# Refining a minibinder against PaaJ

The target was phenylacetate-CoA oxygenase subunit PaaJ from a Bacteroidota bacterium.

Target sequence: MNLTPAQVREWLKPIPDPELPSVSIVDMGLIGDIRVAEGKVQVELIPTFAGCPAIALLKSQISERLKAAGIEAEVFVSYQRAWTPERMSPAAWEGLRKAGFAVPRHLSSDPERLFSEVSCPRCGSEAVSLTSPFGPTACRAIFRCHACGEAFELFKPPV

Starting binder sequence: SKRRLLEELKKDLERAYRESKSAEEFLRKALAIMKERGLTPNEEAIRRLKEEYKDNYGDDKNHIKQLLKQIYMAVWFEIMERPR

Predicted structure:
Amino acid sequence: MNLTPAQVREWLKPIPDPELPSVSIVDMGLIGDIRVAEGKVQVELIPTFAGCPAIALLKSQISERLKAAGIEAEVFVSYQRAWTPERMSPAAWEGLRKAGFAVPRHLSSDPERLFSEVSCPRCGSEAVSLTSPFGPTACRAIFRCHACGEAFELFKPPV
Amino acid sequence: SKRRLLEELKKDLERAYRESKSAEEFLRKALAIMKERGLTPNEEAIRRLKEEYKDNYGDDKNHIKQLLKQIYMAVWFEIMERPR
């Protein structure tokens, strides 16, 4: 079988992000270089956080997906590239909104800027307050909307 | 003032980042800095950070820099945003 790296990437596209099931791991930019040689495939994984507990799950899901297509693959974590938000496609950001996350209006290392002008994803109000700068992971922050009463999460990429 | 305290803490934390060769060393220094300045660190938040960064992604400076940013965010929240 004469697979190309692009064909392998298309085979991986349906794999959801473990934390963000509405978003593909490809759209989140978790898949780096793909090398195809002598019937073997090597896939570079670029996780959003060092020490992410989902790394083992992702390796398994990638390997099982490719194995089901008859492809022997090795998945390795990148030591040469750190994940950055520029790796996210527009589809990733849209998937976050559809999943009910607020997205930052300002990507900034300054928390006052990062958390300013956040809108409630349910009702659109800016009458919100930050209740925790951390949610279940460091990528999340927890807000409360004072207009509709909902608690919601802001996805804030590592900055 | 709160703003001056925050600026001084930022400077101390950045120095600890530059001097640290591991995530563990940085977190230890960061906790000491916060306590010296009279803060009561959120132990649950620090524990979550330790868990997220405990696996060996390497003790490279990008990893430790991410920890610096998260610690500063926690300090900012405690000084500037936490209600009394």

All structures and outcomes here are computed predictions, untested by experiment.

## Candidate 1

Binder Phe77, on helix 4, rested against target Leu130, Thr131 and Pro133. Changing Phe77 to Trp may have left the binder about as potent as its parent, the starting design, in predicted binding. Trp met the same three residues, suggesting that this patch had room for a larger ring but little use for it. The parent stayed.

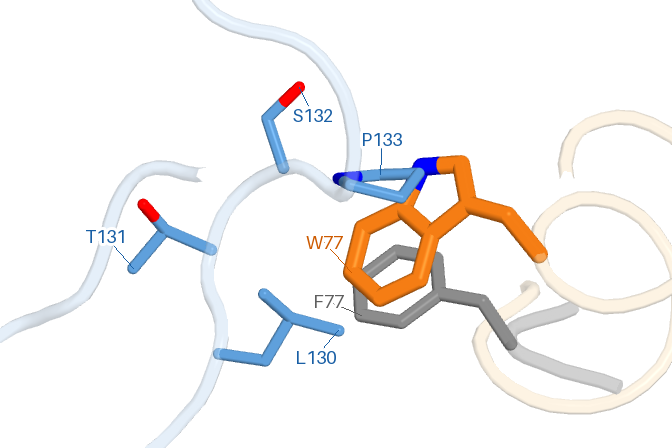
Phe77 to Trp, with the old side chain gray, the new one orange, and target Leu130, Thr131, Ser132 and Pro133 blue. In every panel, a dashed line is a polar contact in that particular model; the description keeps to bonds found in a majority of the models.

## Candidate 2

Binder Met73, also on helix 4, touched target Pro111, Phe115, Pro133 and Lys156. With Met73 to Val applied, predicted binding was roughly maintained. Val kept both prolines and exchanged the other partners for target Phe134 and Val159, plausibly an even trade in packing. The change was not carried forward.

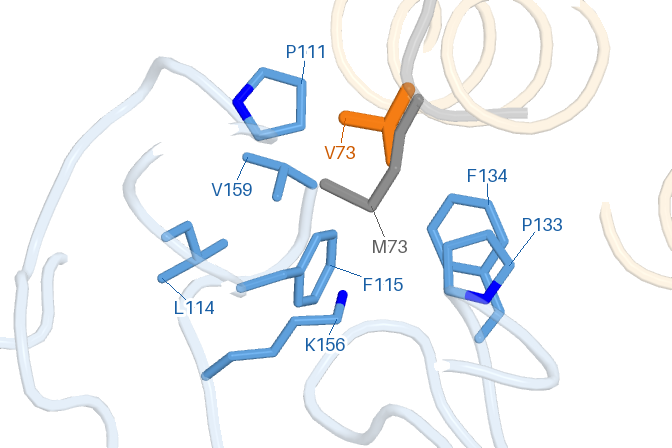
Met73 to Val among target Pro111, Phe115, Pro133, Phe134, Lys156 and Val159.

## Candidate 3

This candidate combined Leu49 to Ile, Tyr72 to Leu, Met73 to Phe and Phe77 to Val. Binder Leu49, on helix 3, had touched target Phe134, while the other three covered a surface including target Pro111, Phe115, Leu130 and Pro133.

My read on these changes: probably a large loss in predicted affinity. No reliable binding arrangement emerged, and they were dropped. Reshaping four packing residues at once may have spoiled the fit, even though every replacement was hydrophobic.

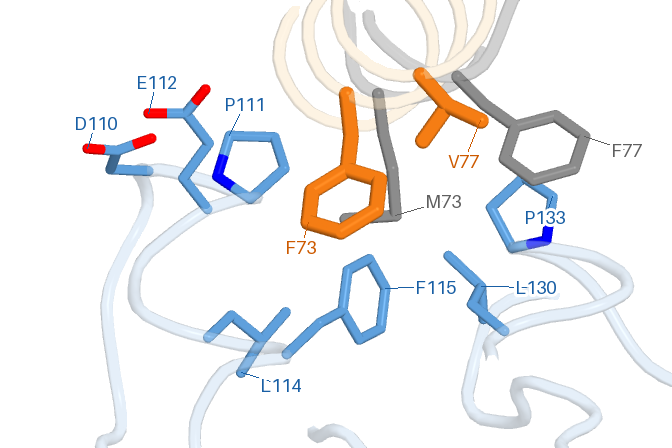
Met73 to Phe and Phe77 to Val, overlaid on the parent's pose near target Pro111, Phe115, Leu130 and Pro133.

## Candidate 4

Binder Asp55 sat in a loop without a consistent target partner. Following Asp55 to Ser, the binder was expected to bind about as tightly as the parent. Ser found no lasting contact either, which probably explains the indifference. Asp55 was retained.

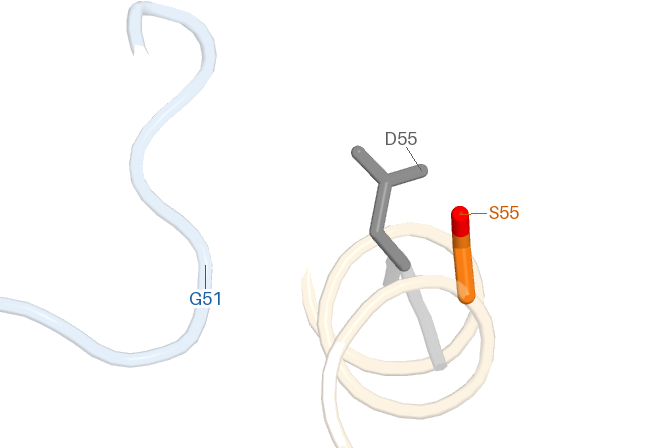
Asp55 to Ser near target Gly51.

## Candidate 5

Binder Gln70, on helix 4, lay against target Phe134. The Gln70 to Asp variant, set against the parent, was predicted to be a stronger binder and became the new parent.

Asp still touched Phe134, while binder Ala74 eased away from that ring, so the contacts alone did not explain the gain. One possibility is attraction between the new carboxylate and nearby target Lys156, although no salt bridge appeared.

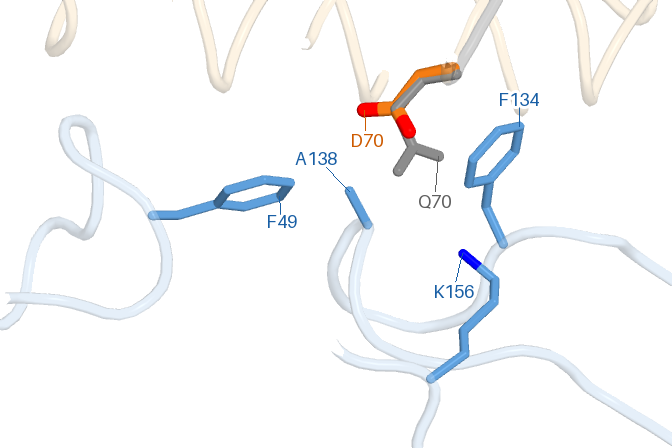
Gln70 to Asp with target Phe49, Phe134, Ala138 and Lys156.

## Candidate 6

In this parent, binder Met73 contacted target Phe115, Pro133, Phe134 and Lys156. Met73 to Arg was predicted to render the binder far less potent at binding, and was discarded.

Arg reached target Pro111 and Leu114 but brought its positive charge close to Lys156. Since uncharged Val had been tolerated earlier, repulsion and the cost of placing a charge in a largely nonpolar site were likely causes.

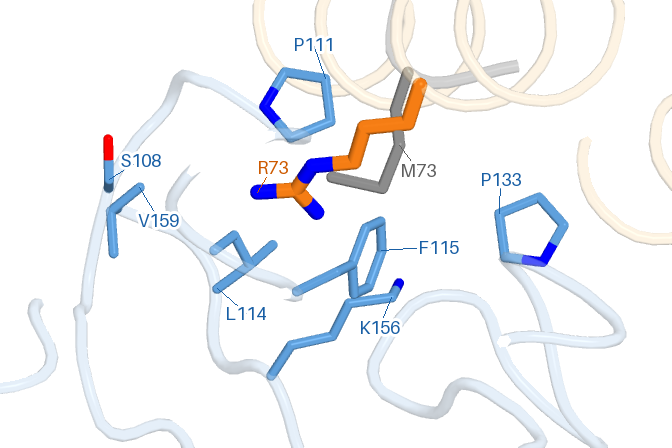
Met73 to Arg among target Pro111, Leu114, Phe115 and Lys156.

## Candidate 7

Next came Glu52 to Phe, Asp70 to Ser and Ala74 to Arg. Binder Glu52, on helix 3, had hydrogen-bonded to the backbone of target Ala138; binder Asp70 touched target Phe134, which Ala74 only grazed.

With these changes applied, modelled binding was sharply reduced, and the parent stood. The binder shifted, putting its Phe52 on target Ala50 and Gly51. Arg74 met target Phe134, but binder Ala45 and Leu49 lost that ring and Ser70 hardly reached it. Losing the hydrogen bond may have helped dislodge helix 3.

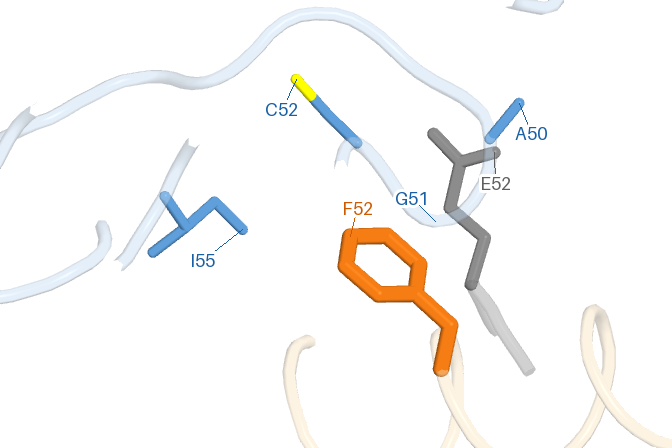
Glu52 to Phe near target Ala50, Gly51, Cys52 and Ile55, with the parent overlaid on the candidate's pose.

## Candidate 8

The changes were Leu6 to Tyr on helix 1, Asp60 to Ser in a loop and Ala74 to Met on helix 4. The first two positions had no regular target contact, and Ala74 skimmed target Phe134.

My read on this trio: probably a gain in predicted affinity. It became the parent. Met74 settled against Phe134, Tyr6 brushed target Asp110 and Pro111, and Ser60 remained unengaged. Binder Arg48 gained target Pro136 and Thr137, including a backbone hydrogen bond to the proline, while binder Met73 lost target Pro133 and Lys156. Fuller coverage of Phe134 is a plausible reason, though no change was tested alone.

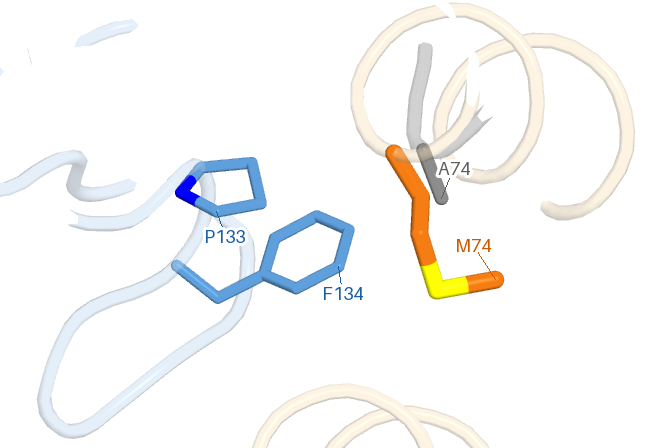
Ala74 to Met beside target Pro133 and Phe134.

## Candidate 9

Asp70 to Gln restored the starting residue at a binder position touching target Phe134. Following this change, the binder was expected to bind much less tightly, so Asp stayed.

Gln contacted target Phe49, Phe134 and Ala138 and hydrogen-bonded to Lys156, but binder Arg48 lost its hold on target Pro136 and Thr137. More local contacts did not make a better design. Asp had now outranked Gln in two backgrounds, perhaps owing to its charge or shorter reach.

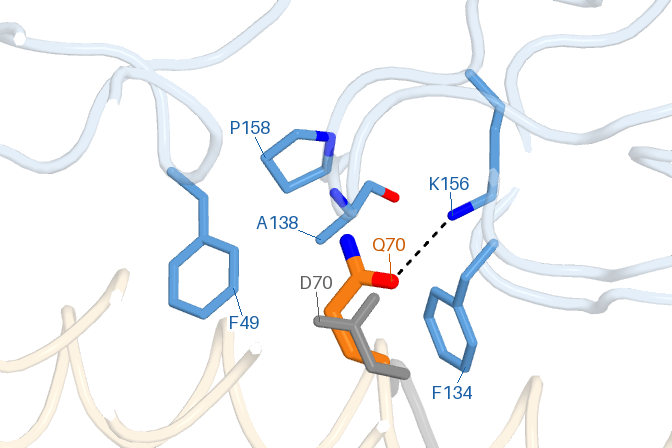
Asp70 to Gln with target Phe49, Phe134, Ala138 and Lys156.

## Candidate 10

This candidate carried Glu52 to Leu, Asp55 to Asn and Glu81 to Met. Glu52 had touched target Phe49, Thr137 and Ala138, bonding to the last one's backbone. Asp55 grazed target Gly51, and Glu81, on helix 4, met target Leu130.

Set against the parent, the variant was a weaker binder in the prediction and was not kept. Leu52 retained only target Phe49, and the other two had no stable partners. Binder Ala45 and Leu49 again came off target Phe134. Leu's side chain cannot hydrogen-bond, which may have loosened helix 3.

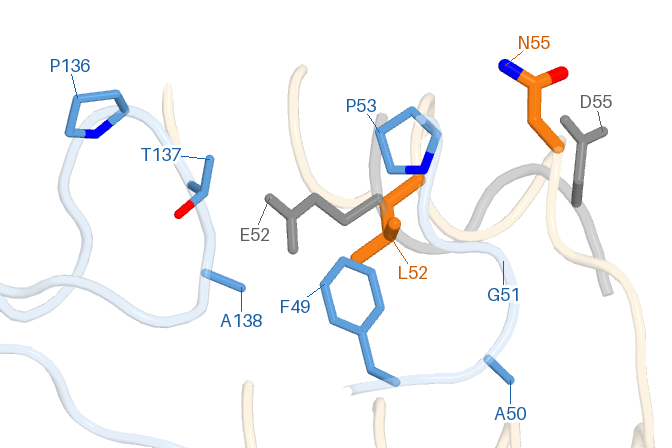
Glu52 to Leu and Asp55 to Asn near target Phe49, Gly51, Thr137 and Ala138.

## Candidate 11

Four changes came together: Arg48 to Leu, Tyr72 to Asp, Met73 to Thr and Trp76 to Phe. On helix 3, Arg48 had hydrogen-bonded to the backbone of target Gly135 and Pro136. On helix 4, Tyr72 grazed target Pro111; Met73 touched target Ser109, Pro111, Leu114, Phe115 and Phe134; and Trp76 covered target Pro111, Glu112 and Phe115.

The set was predicted to render the binder more potent at binding, and became the parent. Leu48 lay on target Phe134 and Thr137, Asp72 on target Pro111, and Thr73 on target Phe115 and Pro133, while Phe76 kept all of Trp's partners. Smaller side chains may have seated helix 4 better as Leu added nonpolar cover to Phe134, but their contributions could not be separated.

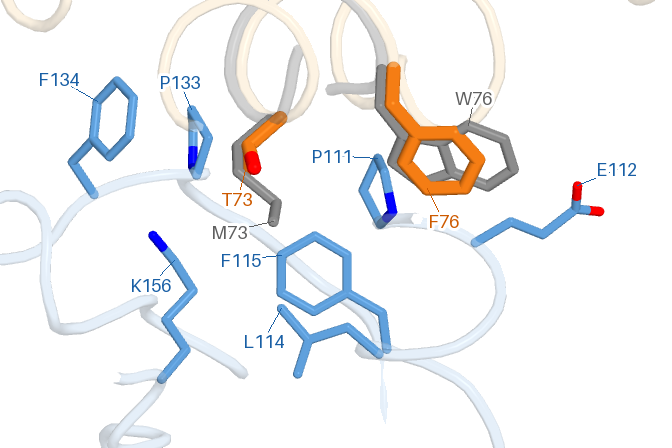
Met73 to Thr and Trp76 to Phe with target Pro111, Glu112, Phe115 and Pro133.

## Candidate 12

Here the changes were Ala45 to Gly, Leu49 to Met, Lys69 to Gln and Phe76 to Ser. The first two positions had touched target Phe134. Lys69 met target Ser109 and hydrogen-bonded to the backbone of target Val159, and Phe76 covered target Pro111, Glu112 and Phe115.

With all four applied, predicted binding was greatly reduced, and the parent remained. The binder could not be placed with confidence. Removing an aromatic anchor and putting flexible Gly into helix 3 are both reasonable suspects.

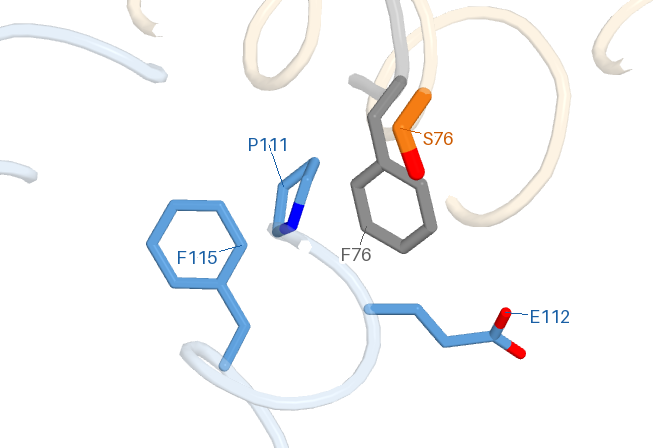
Phe76 to Ser, overlaid on the parent's pose beside target Pro111, Glu112 and Phe115.

## Candidate 13

This candidate combined Arg3 to Lys, Leu49 to Val and Gln66 to Val. Arg3, on helix 1, had formed a salt bridge with target Glu112, Leu49 touched target Phe134, and Gln66, on helix 4, touched target Pro158.

My read on the combination: probably a loss in predicted affinity. It was dropped. Lys3 kept the bridge, Val49 still met Phe134, Val66 moved to target Phe49, and binder Lys10 gained a bridge to target Asp110. These contacts offered no clear explanation for the loss.

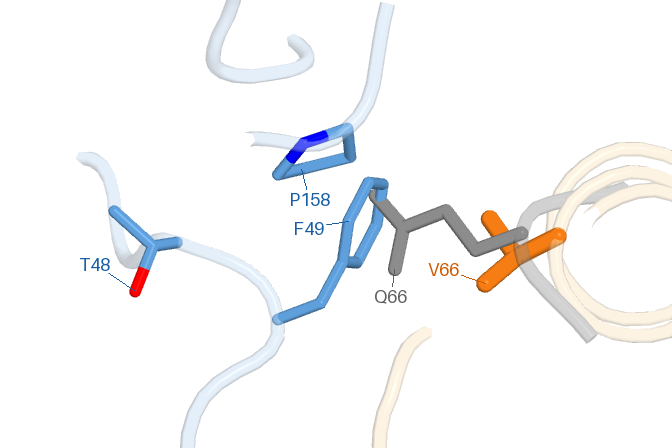
Gln66 to Val near target Thr48, Phe49 and Pro158.

## Candidate 14

Arg3 to Lys and Leu49 to Val were tried again, now with Gln66 to Glu. The old residues had contacted target Glu112, Phe134 and Pro158, respectively.

Following these changes, the binder was expected to bind far less tightly, and the parent was kept. The candidate docked differently, with Val49 on target Ile55, Val77 and Tyr79 and no persistent contacts for Lys3 or Glu66. Only position 66 differed from the previous candidate, so a negative charge there may have disfavored the original arrangement in this background.

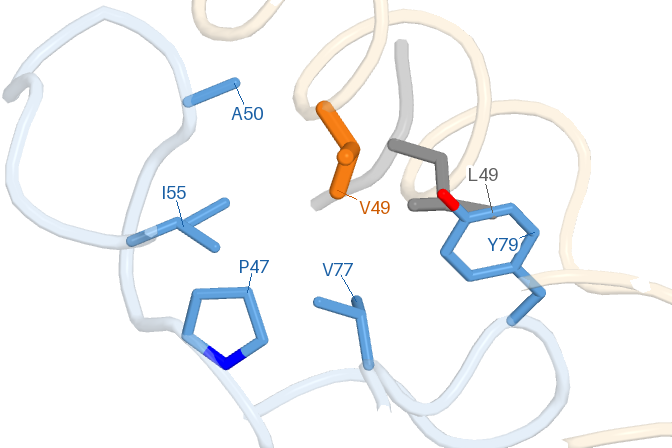
Leu49 to Val near target Ile55, Val77 and Tyr79, with the parent overlaid on the candidate's pose.

## Candidate 15

Arg3 to Lys was joined by Leu48 to Ile and Asp70 to Phe. Arg3 had paired with target Glu112, Leu48 touched target Phe134 and Thr137, and Asp70 also met Phe134.

Compared with the parent, this variant was computed to be a much weaker binder and was set aside. The salt bridge survived and both Ile48 and Phe70 touched Phe134, but binder Leu49 lost that ring and binder Glu7 came near the like-charged target Glu112. Replacing the small, acidic Asp70 probably contributed, as it had mattered on its own in candidate 9.

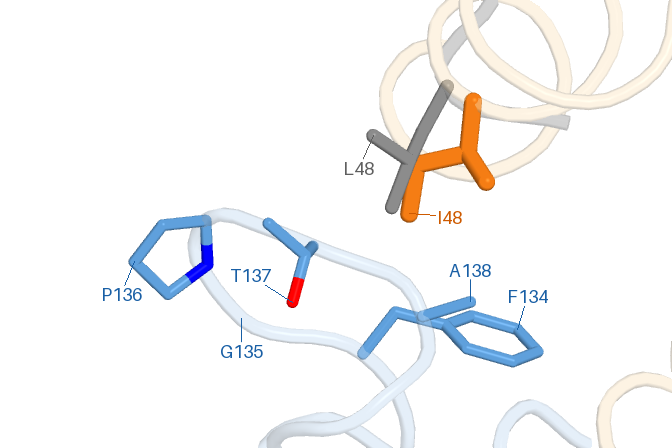
Leu48 to Ile beside the target loop from Phe134 to Ala138.

## Candidate 16

Binder Glu52 lay against target Thr137 and Ala138 and hydrogen-bonded to the Ala138 backbone. Glu52 to Asp was predicted to render the binder less potent at binding, so Glu stayed.

Asp instead touched target Phe49, and its backbone bonded to that of target Gly51. The charge was unchanged, which suggests that Glu's extra methylene was needed to reach Ala138.

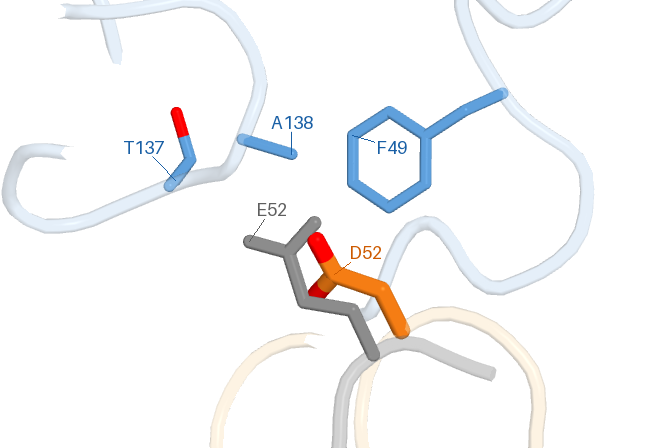
Glu52 to Asp with target Phe49, Thr137 and Ala138.

## Candidate 17

Gln66 to Ile, Asp72 to Val and Phe77 to Asn all fell on helix 4. The old residues had touched target Pro158, Pro111 and the stretch from Leu130 to Pro133, respectively.

With these applied, modelled binding was heavily reduced, and they were not adopted. No dependable pose was found. Small, polar Asn was probably a poor substitute for a ring lying across the target strand, though the other changes may share the blame.

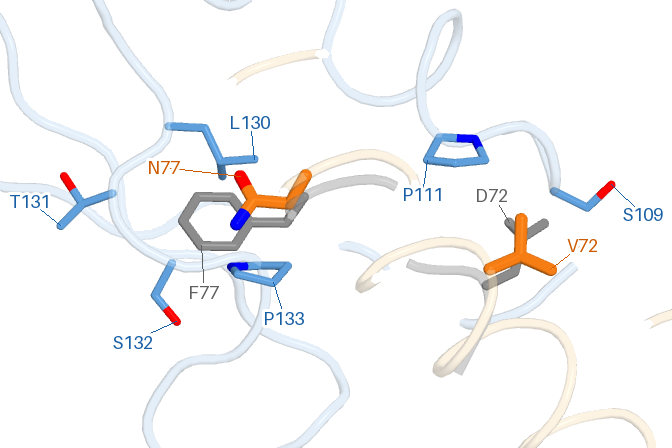
Phe77 to Asn and Asp72 to Val, overlaid on the parent's pose near target Pro111, Leu130, Thr131 and Pro133.

## What the predictions favor

The best design was candidate 11, predicted to bind far better than the start. It carried Leu6 to Tyr, Arg48 to Leu, Asp60 to Ser, Gln70 to Asp, Tyr72 to Asp, Met73 to Thr, Ala74 to Met and Trp76 to Phe.

Final binder sequence: SKRRLYEELKKDLERAYRESKSAEEFLRKALAIMKERGLTPNEEAIRLLKEEYKDNYGDSKNHIKQLLKDIDTMVFFEIMERPR

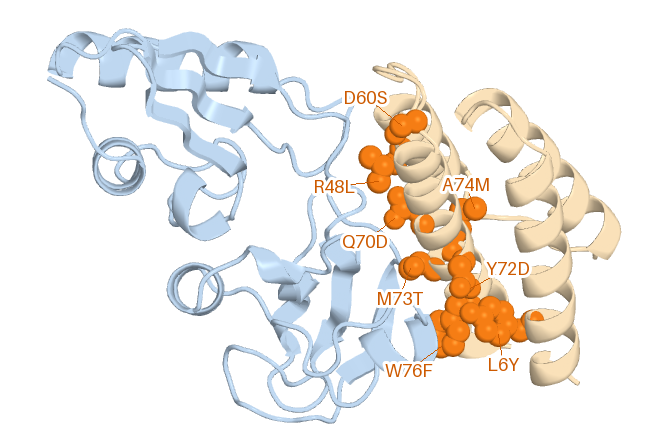
The final complex, with the target pale blue, the binder pale orange and side chains that differ from the start as orange spheres.

The predictions favor surrounding target Phe134 with nonpolar side chains, here binder Ala45, Leu48, Leu49 and Met74. Single changes gave the clearest support to two binder acids: Asp70 beside that ring, and Glu52, long enough to reach the backbone of target Ala138.

Along helix 4, they favor an uncharged residue of modest size at 73 and aromatic rings at 76 and 77, covering target Pro111 and Phe115 and the stretch from Leu130 to Pro133. Binder Arg3 pairing with target Glu112, Gln66 on target Pro158 and Lys69 bonding to target Val159 added contacts whose separate value was not tested.

The single changes argue against Arg at binder position 73, Gln at 70 and Asp at 52. Removing the rings at 76 or 77, or replacing Leu49, also looks risky, although that evidence came only from combined changes.